The starting design is a 112-residue nanobody (VHH) that sits against a mostly helical patch of the probable ribosomal RNA small subunit methyltransferase A from an unclassified Candidatus Bathyarchaeota archaeon. All structures and binding outcomes described here are computed, not measured.

Target sequence: MRERLTMDFKDVVQTLIRVGIISPKRRLGQYFMVDENILRRLVDYAYISNGDVVLEIGAGIGLLTKLLSEKAKTVYAVELDHKLVNYLKSRFPDGSNVKIVEGDFLKIGIKGFNKVVSNPPYAISTPMILKLIKEKPDIIVLTLQEEFARKLCAKPGDTEYGRLTVLTYLNYEVEIMEKIPREAFYPRSKVNSVAVRLKLKTHALDSVAFENAEKIVTKAFSLRNKTLNAFIKKTFPNMQLHYDPKIRVYQTPPEVFLEIAERFLRRQIDKN

Starting nanobody: EVQLVESGGGLVQAGGSLRLSCVASGITVSTSILAWYRQPPGNERDWVATIYQEKLVYADSVKGRFTVSRDNAKNTLYLQMNSLEPEDTATYYCWDPFGIIWGQGTLVTVSS

Predicted structure:
Amino acid sequence: MRERLTMDFKDVVQTLIRVGIISPKRRLGQYFMVDENILRRLVDYAYISNGDVVLEIGAGIGLLTKLLSEKAKTVYAVELDHKLVNYLKSRFPDGSNVKIVEGDFLKIGIKGFNKVVSNPPYAISTPMILKLIKEKPDIIVLTLQEEFARKLCAKPGDTEYGRLTVLTYLNYEVEIMEKIPREAFYPRSKVNSVAVRLKLKTHALDSVAFENAEKIVTKAFSLRNKTLNAFIKKTFPNMQLHYDPKIRVYQTPPEVFLEIAERFLRRQIDKN
Amino acid sequence: EVQLVESGGGLVQAGGSLRLSCVASGITVSTSILAWYRQPPGNERDWVATIYQEKLVYADSVKGRFTVSRDNAKNTLYLQMNSLEPEDTATYYCWDPFGIIWGQGTLVTVSS
């Protein structure tokens, strides 16, 4: 009985293949989550209630979409594949609380959502997260490659510690919620996956402050292996900032980058 | 809510014919994906056929003998079974992949 639900989702995928809505030969970009229990836990991790407007990126065949629609006020389900969009519209008619949006999430302007719950395409993980942390929904729950999630959770000095680590830290608390077995995907995943929750911080930066920080952090990590003081001297020659002379950019805590960004922004405001 | 009610099963001799019906509510048969499955006694369910819009796909074991059709006015899916064989003996189910709902099925028994 317990495994019947997982088998039923595999039968759903097989049915869609049989009628040509999805193609097994598009293996590089089409992995479907077929474990209902995991999908329900993704919804639970986001604390979805009937007041929430939820964004789903990469709705696929609509399994997570259906679960979200049972709890949320509104679901915006973004899907790029035209055949999948037509199928989704046949299952979620115009009067439902699900709004099917055909398009590339990175290129469209969806507004008014306060939570994100998605099993998105892994290929867009970096630009997707950068877009989301600027738009500042309250909670973001995603499936991600485990290796990529380590980047989000990396500490100063770690190999994976970088630009995305710092920028995400500025607005979000990141928590790995669970490991997802490869068998939860159809076809079976070739990589390890995790469920990750990002919660918006109380003192998240406004858009002006974040854009300023983004420019500075991006420039700093282009000089990842230089000392922090060398980066400051090259980029801000007139600022009187002195840190440990041995500390390099990749070893620098995110709070220090925030301090540098805030001082630069204040200096620009005072100059004008 | 989606509901699917199968009927039309019964006892038939080998070589005979039988027509199964699946009356749907909560979905529109003409625009939905629907499938027929069967479960032989003591065995797992086997896929029989799938219909979506103009696309009809059959399992190899029934191709040429079984035909799926629908009556949109009655919101009903049909399975016409011809040249029945004893191995076609099973409980036959109509299935909506999106609702993940199985009916109680309708028993078809093919005697030698």

Numbering is sequential along each chain and follows no antibody scheme. From CDR3, Trp95 and Pro97 lie along the target helix carrying Asp11, Val12 and Thr15, while Asp96 and Phe98 reach the one carrying Tyr87 and Arg91. Thr50, Tyr52 and Lys55 of CDR2 gather around target Val19. Ile33 of CDR1 rests against target Ile21 and Tyr87, and the framework's Trp47 meets target Arg18. Each candidate changes a few binder residues in the incumbent, the best design so far, and is compared with it.

The first candidate combines I33V and Y52N, where Ile33 touches target Ile21 and Tyr87, and Tyr52 covers target Val19 and Ile21. Next to the incumbent, this variant is predicted to bind about equally well, so the starting design stays. Val33 meets target Leu16, Val19 and Tyr87, and Asn52 keeps only Val19. New contacts from binder Arg45 to target Met7 and from binder Trp102 to the backbone of target Leu5 may offset the packing lost at Ile21.

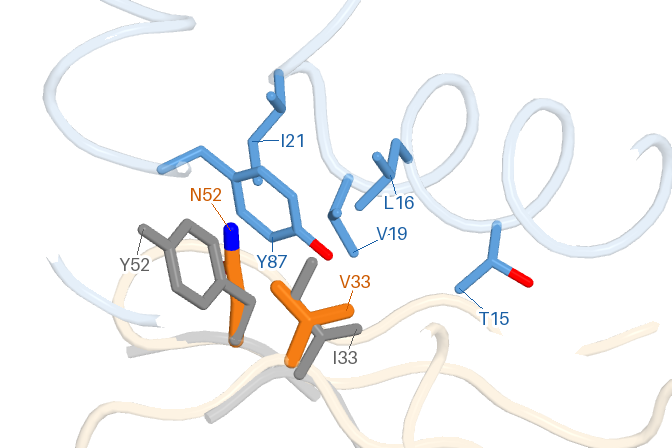
I33V and Y52N near target Leu16, Val19, Ile21 and Tyr87, with old side chains gray, new ones orange and target residues blue. Only one of the repeated predictions is pictured each time, with dashes for its possible hydrogen bonds; the discussion ignores those that don't recur across predictions.

Next come T31S, I33L and F98W. Thr31 grazes target Ser90, Ile33 contacts target Ile21 and Tyr87, and Phe98 sits among target Gly62, Lys66, Tyr87 and Arg91. According to the structural model, these changes greatly decrease binding, and they are dropped. No reliable pose emerges. Tryptophan may be too large for the phenylalanine's site, but its effect is not isolated.

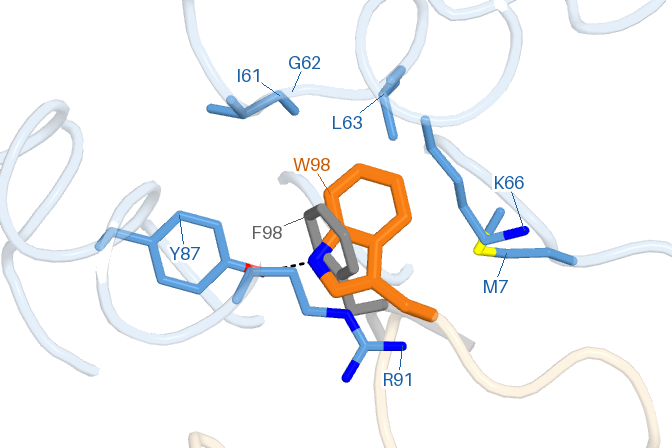
F98W among target Gly62, Lys66, Tyr87 and Arg91.

T31D, W95V and D96P replace the threonine near target Ser90, the tryptophan on target Asp11 and Val12, and the aspartate that forms a salt bridge with target Arg91. Should they be adopted, the target is expected to be held far more weakly, so the incumbent stays. The binder cannot be placed with confidence, perhaps because valine offers much less surface and proline both removes a charge and constrains the loop.

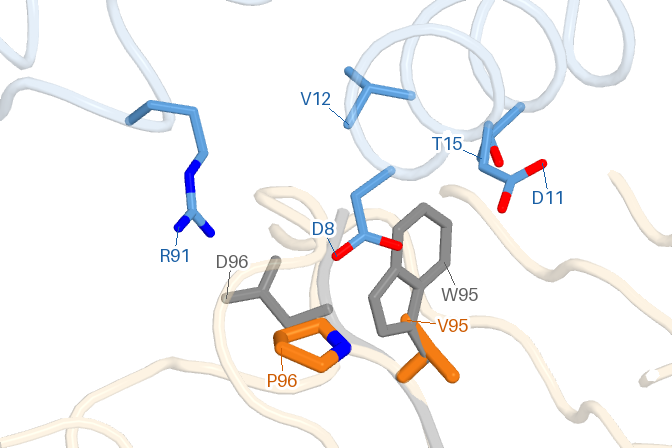
W95V and D96P, overlaid on the incumbent's pose, beside target Asp11, Val12 and Arg91.

I33W and I100E alter two isoleucines, the first against target Ile21 and Tyr87 and the second just brushing target Asp8 and Phe9. Compared with the incumbent, the pair produces much looser predicted binding and is discarded. There is no dependable complex to inspect, though crowding by tryptophan and repulsion between glutamate and target Asp8 are both plausible.

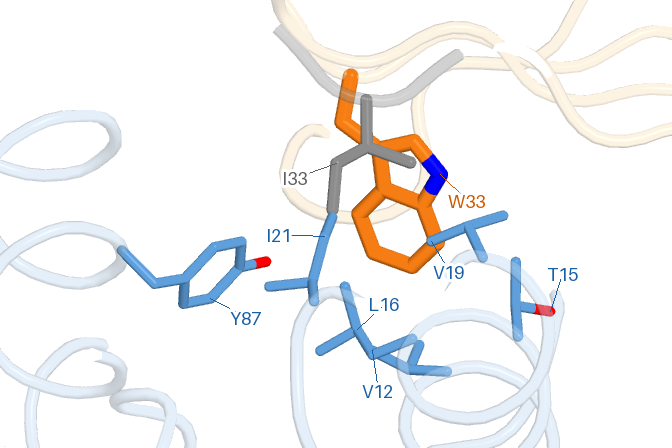
I33W beside target Leu16, Val19, Ile21 and Tyr87.

P97M and G99R both fall in CDR3, where Pro97 rests on target Val12 and Thr15 and Gly99 has no lasting partner. The pair is worth a look because it improves predicted binding, and it becomes the incumbent. Met97 keeps proline's contacts and extends to target Leu16 and Tyr87, while Arg99 finds no steady contact. Binder Phe98 trades target Gly62 for Ser90 and gains a hydrogen bond from its backbone to target Arg91, although binder Asp96 loses its salt bridge. Fuller nonpolar packing or a backbone freed from proline could explain the gain.

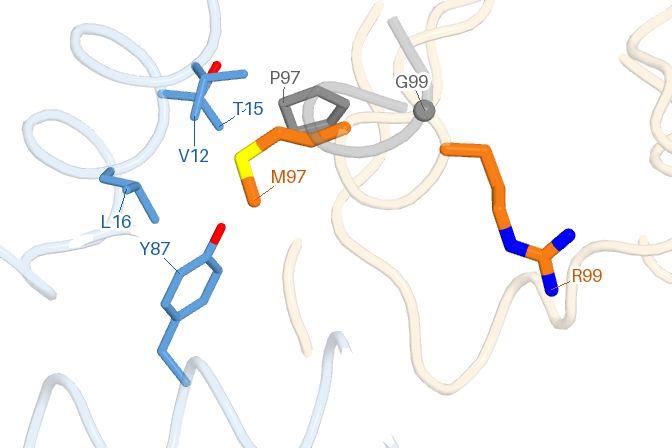
P97M and G99R with target Val12, Thr15, Leu16 and Tyr87.

I33L, Y52E and K55I surround target Val19. Ile33 now only skims this area, Tyr52 lies on target Val19 and Ile21, and Lys55 both touches that valine and hydrogen-bonds to its backbone. Next to the incumbent, the variant is modelled as binding far worse and is not kept. Its placement is uncertain. Glutamate probably suits this nonpolar patch poorly, and an isoleucine side chain cannot donate lysine's hydrogen bond.

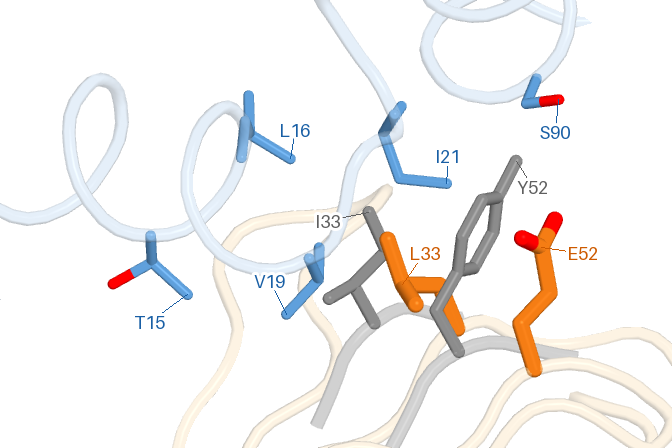
I33L and Y52E near target Leu16, Val19 and Ile21.

M97V shortens the methionine that reaches target Val12, Thr15, Leu16 and Tyr87, and F98Q replaces the ring against target Tyr87, Ser90 and Arg91. According to the structural model, the pair increases binding, and both changes are carried forward. Val97 retains target Val12 and Thr15. Gln98 preserves the backbone hydrogen bond to target Arg91 and adds a hydrogen bond to target Ser90. An amide may suit this polar end of the helix well enough to outweigh the lost packing, though neither change is tested alone.

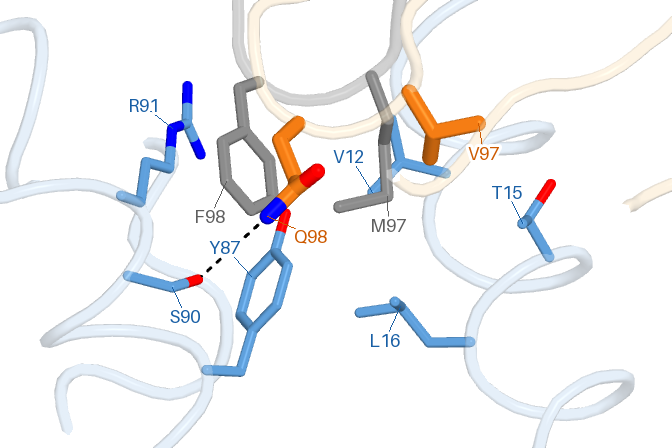
M97V and F98Q beside target Val12, Thr15, Ser90 and Arg91.

I33F and V97W put aromatic rings where Ile33 meets target Tyr87 and Val97 meets target Val12 and Thr15. Should these be adopted, the predicted hold on the target will be much weaker, so they are set aside. No convincing pose is found. Both positions face the same stretch of target, which may lack room for two large rings.

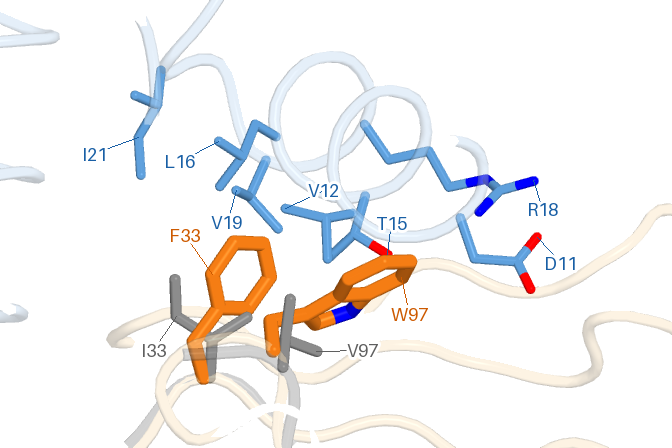
V97W and I33F, overlaid on the incumbent's pose, near target Val12, Thr15, Leu16 and Val19.

I33A and V97I trim the side chain on target Tyr87 and add a carbon to the one on target Val12 and Thr15. Compared with the incumbent, they produce far looser computed binding and are dropped. The pose is again unresolved. Alanine may leave a gap, or isoleucine may fit awkwardly, but there are no contacts to distinguish the two explanations.

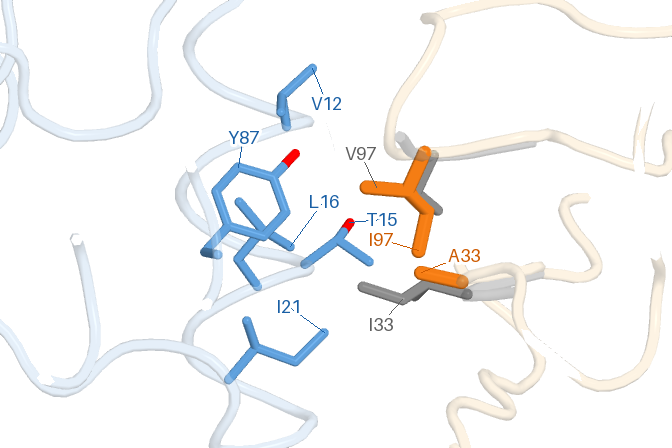
V97I and I33A with target Val12, Thr15 and Tyr87.

I33V returns with K55H. Ile33 leans on target Tyr87, and Lys55 holds target Val19 through packing and a hydrogen bond to its backbone. This candidate merits a look because it impairs predicted binding, leaving the incumbent in place. Val33 contacts target Leu16 instead, His55 hardly reaches target Val19, and binder Thr50 picks up target Thr15. Since I33V was part of a neutral pair earlier, the lost lysine contacts are the likelier cause, though the background differs.

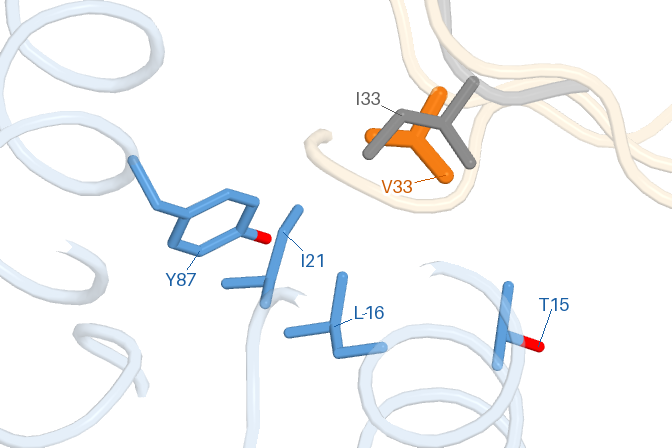
I33V among target Thr15, Leu16, Ile21 and Tyr87.

T50W and Y52I change CDR2, where Thr50 lightly touches target Thr15, Arg18 and Val19, and Tyr52 covers target Val19 and Ile21. Next to the incumbent, this variant is predicted to bind far worse, and it goes no further. It yields no trustworthy pose. Tryptophan may overfill the threonine's space, while isoleucine lacks the tyrosine's broad face.

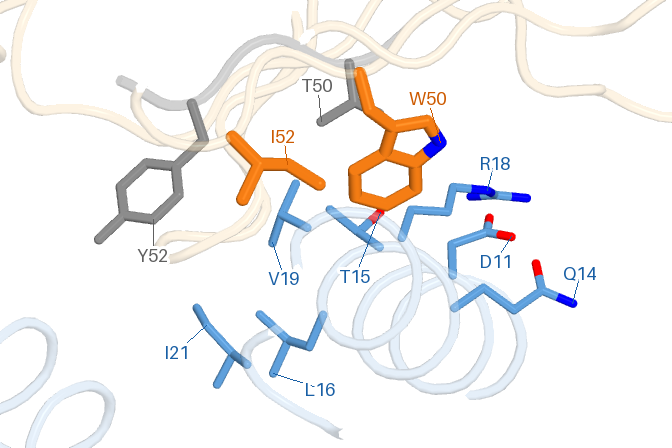
T50W and Y52I, overlaid on the incumbent's pose, beside target Thr15, Arg18, Val19 and Ile21.

Another candidate brings S32N, W95F and R99N. Trp95 lies against target Asp11 and Val12, whereas Ser32 and Arg99 make no persistent contact. In the structural model, the set increases binding and becomes the incumbent. Phe95 stays on target Val12, and neither asparagine engages the target steadily. Binder Tyr37 gains a hydrogen bond to target Thr15, and binder Gln98 settles against target Arg91. The smaller ring may let its neighbours seat better, though the asparagines could also contribute through loop shape.

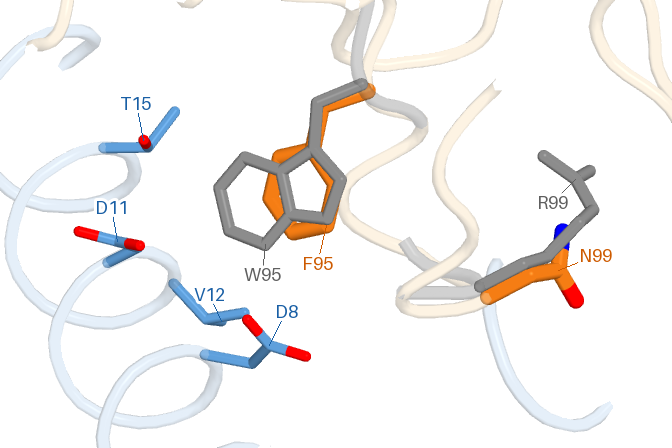
W95F and R99N with target Asp8, Asp11, Val12 and Thr15.

F95L, Q98Y and I100L follow. Phe95 touches target Val12, Ile100 now sits on target Asp8, Phe9 and Val12, and Gln98 lies along target Tyr87, Ser90 and Arg91, hydrogen-bonding to the last two. Should the set be adopted, the target is expected to be held far more weakly, so it is declined. Leu95 shifts to target Met7, and Leu100 meets target Met7 and Val12. Tyr98 keeps the packing but neither hydrogen bond, and binder Arg45 loses a salt bridge to target Asp8. These polar losses probably contribute.

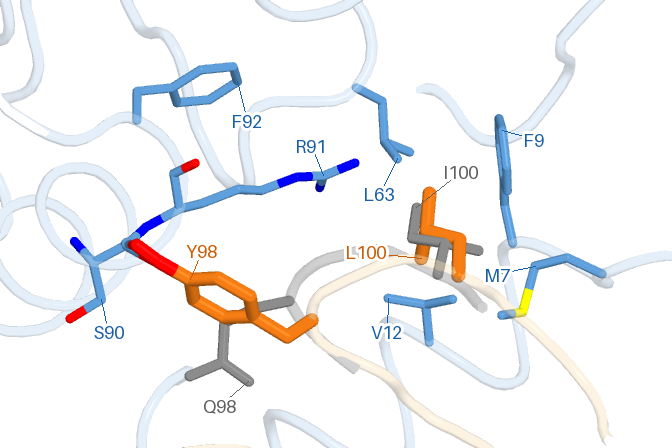
I100L and Q98Y near target Met7, Val12, Ser90 and Arg91.

Y52L, F95Y and Q98N replace the tyrosine on target Val19 and Ile21, the phenylalanine on target Val12, and the glutamine along target Tyr87, Ser90 and Arg91. Compared with the incumbent, they produce much looser modelled binding and are not retained. Leu52 loses target Ile21, and Tyr95 trades its packing for a hydrogen bond to the backbone of target Asp8. Asn98 keeps both of glutamine's hydrogen bonds without its packing, suggesting that those bonds cannot make up for poorer fit across these sites.

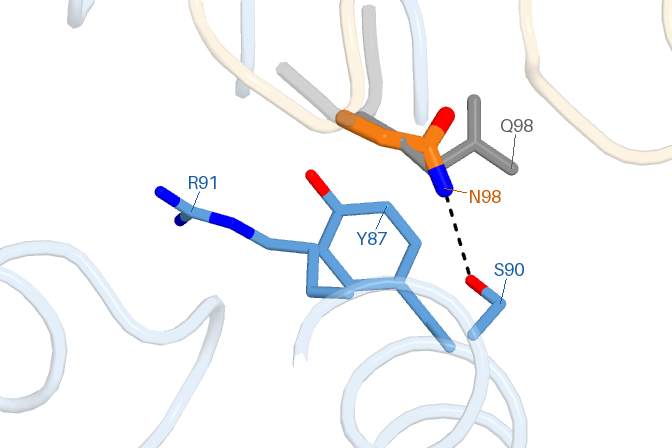
Q98N beside target Tyr87, Ser90 and Arg91.

F95I and Q98L put branched aliphatic side chains in place of the ring on target Val12 and the amide bonded to target Ser90. The pair deserves attention because it severely impairs predicted binding, and the incumbent stands. Ile95 moves to target Met7, as leucine did. Leu98 keeps target Tyr87 and its backbone bond to target Arg91 but loses Ser90. The repeated shift suggests that aliphatic residues at binder position 95 cover target Val12 less well than phenylalanine.

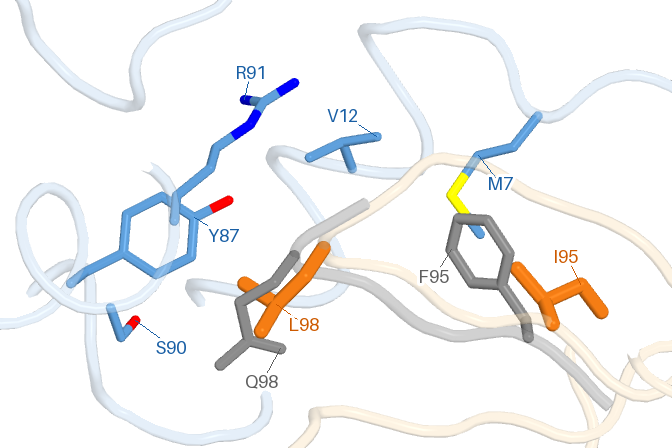
Q98L and F95I with target Met7, Val12, Tyr87 and Ser90.

T50Y and Y52Q act where Thr50 now packs against target Thr15 and Val19, and Tyr52 against target Val19 and Ile21. Next to the incumbent, the variant is computed to bind far worse and is dropped. No clear pose results. As with T50W and Y52I, adding bulk at one position while removing the ring at the other may spoil the fit around target Val19.

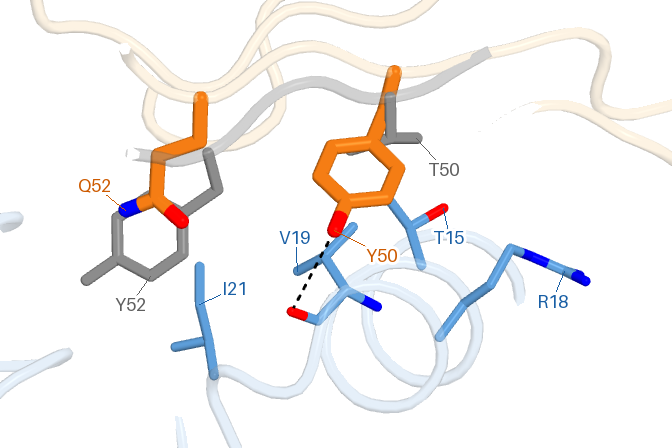
T50Y and Y52Q near target Thr15, Arg18, Val19 and Ile21.

L56T, V97L and Q98F come together. Leu56 has no regular partner, Val97 touches target Val12, Thr15 and Tyr87, and Gln98 engages target Tyr87, Ser90 and Arg91. According to the structural model, the set decreases binding, so it is not adopted. Thr56 remains unengaged. Leu97 gives up target Val12 for Leu16, keeps Thr15 and makes a backbone hydrogen bond to Tyr87. Phe98 preserves glutamine's contacts except the hydrogen bond to target Ser90, a loss that, with the departure from Val12, may explain the decline.

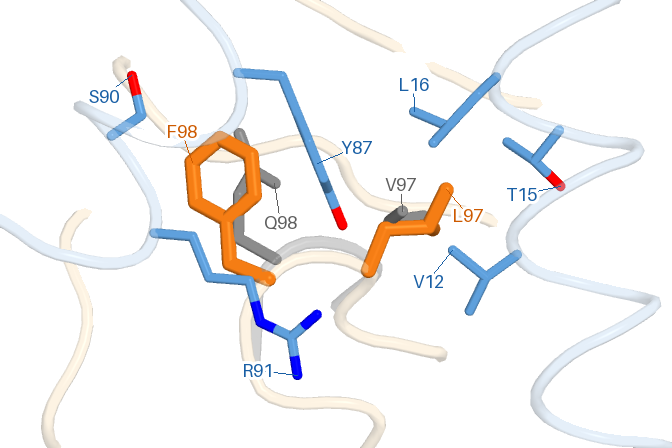
Q98F and V97L among target Val12, Leu16, Tyr87 and Ser90.

The best design overall carries S32N, W95F, P97V, F98Q and G99N relative to the start. It is predicted to bind far better than the starting nanobody, with a confidently modelled interface.

Final nanobody: EVQLVESGGGLVQAGGSLRLSCVASGITVSTNILAWYRQPPGNERDWVATIYQEKLVYADSVKGRFTVSRDNAKNTLYLQMNSLEPEDTATYYCFDVQNIIWGQGTLVTVSS

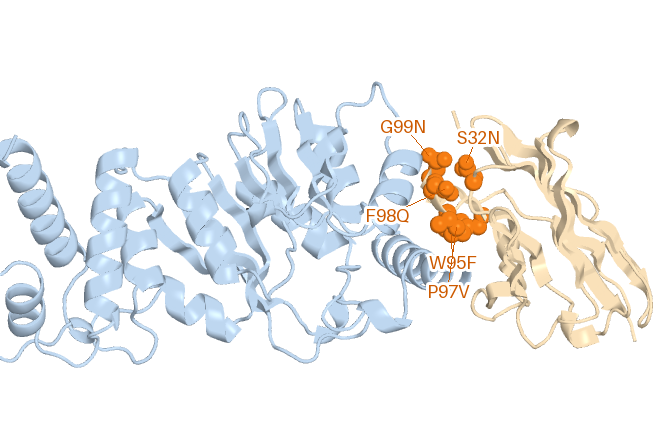
The final complex, with the target pale blue, the binder pale orange and the side chains that differ from the start as orange spheres.

The predictions favor a binder that covers the target's nonpolar patch from Val12 to Ile21, together with Tyr87, and makes polar contacts around it. In CDR3 they favor phenylalanine at 95 and a compact valine at 97 over target Val12, with Ile100 alongside. At binder position 98 they favor glutamine, which appears long enough to pack and polar enough to hydrogen-bond to target Ser90. Around target Val19, the preferred binder residues are a medium-sized, beta-branched Ile33, a small Thr50, an aromatic Tyr52 and a long Lys55. The framework also takes part, with Tyr37 bonding to target Thr15, Trp47 resting on target Arg18, and Arg45 and Trp102 engaging target Asp8.

On the binder, the predictions disfavor large rings at 33, 50 and 97, acidic residues at 52 and 100, aliphatic residues or tyrosine at 95, and replacements at 98 that give up either packing or the hydrogen bond to target Ser90. Every candidate combines changes, so these preferences for single positions remain inferences.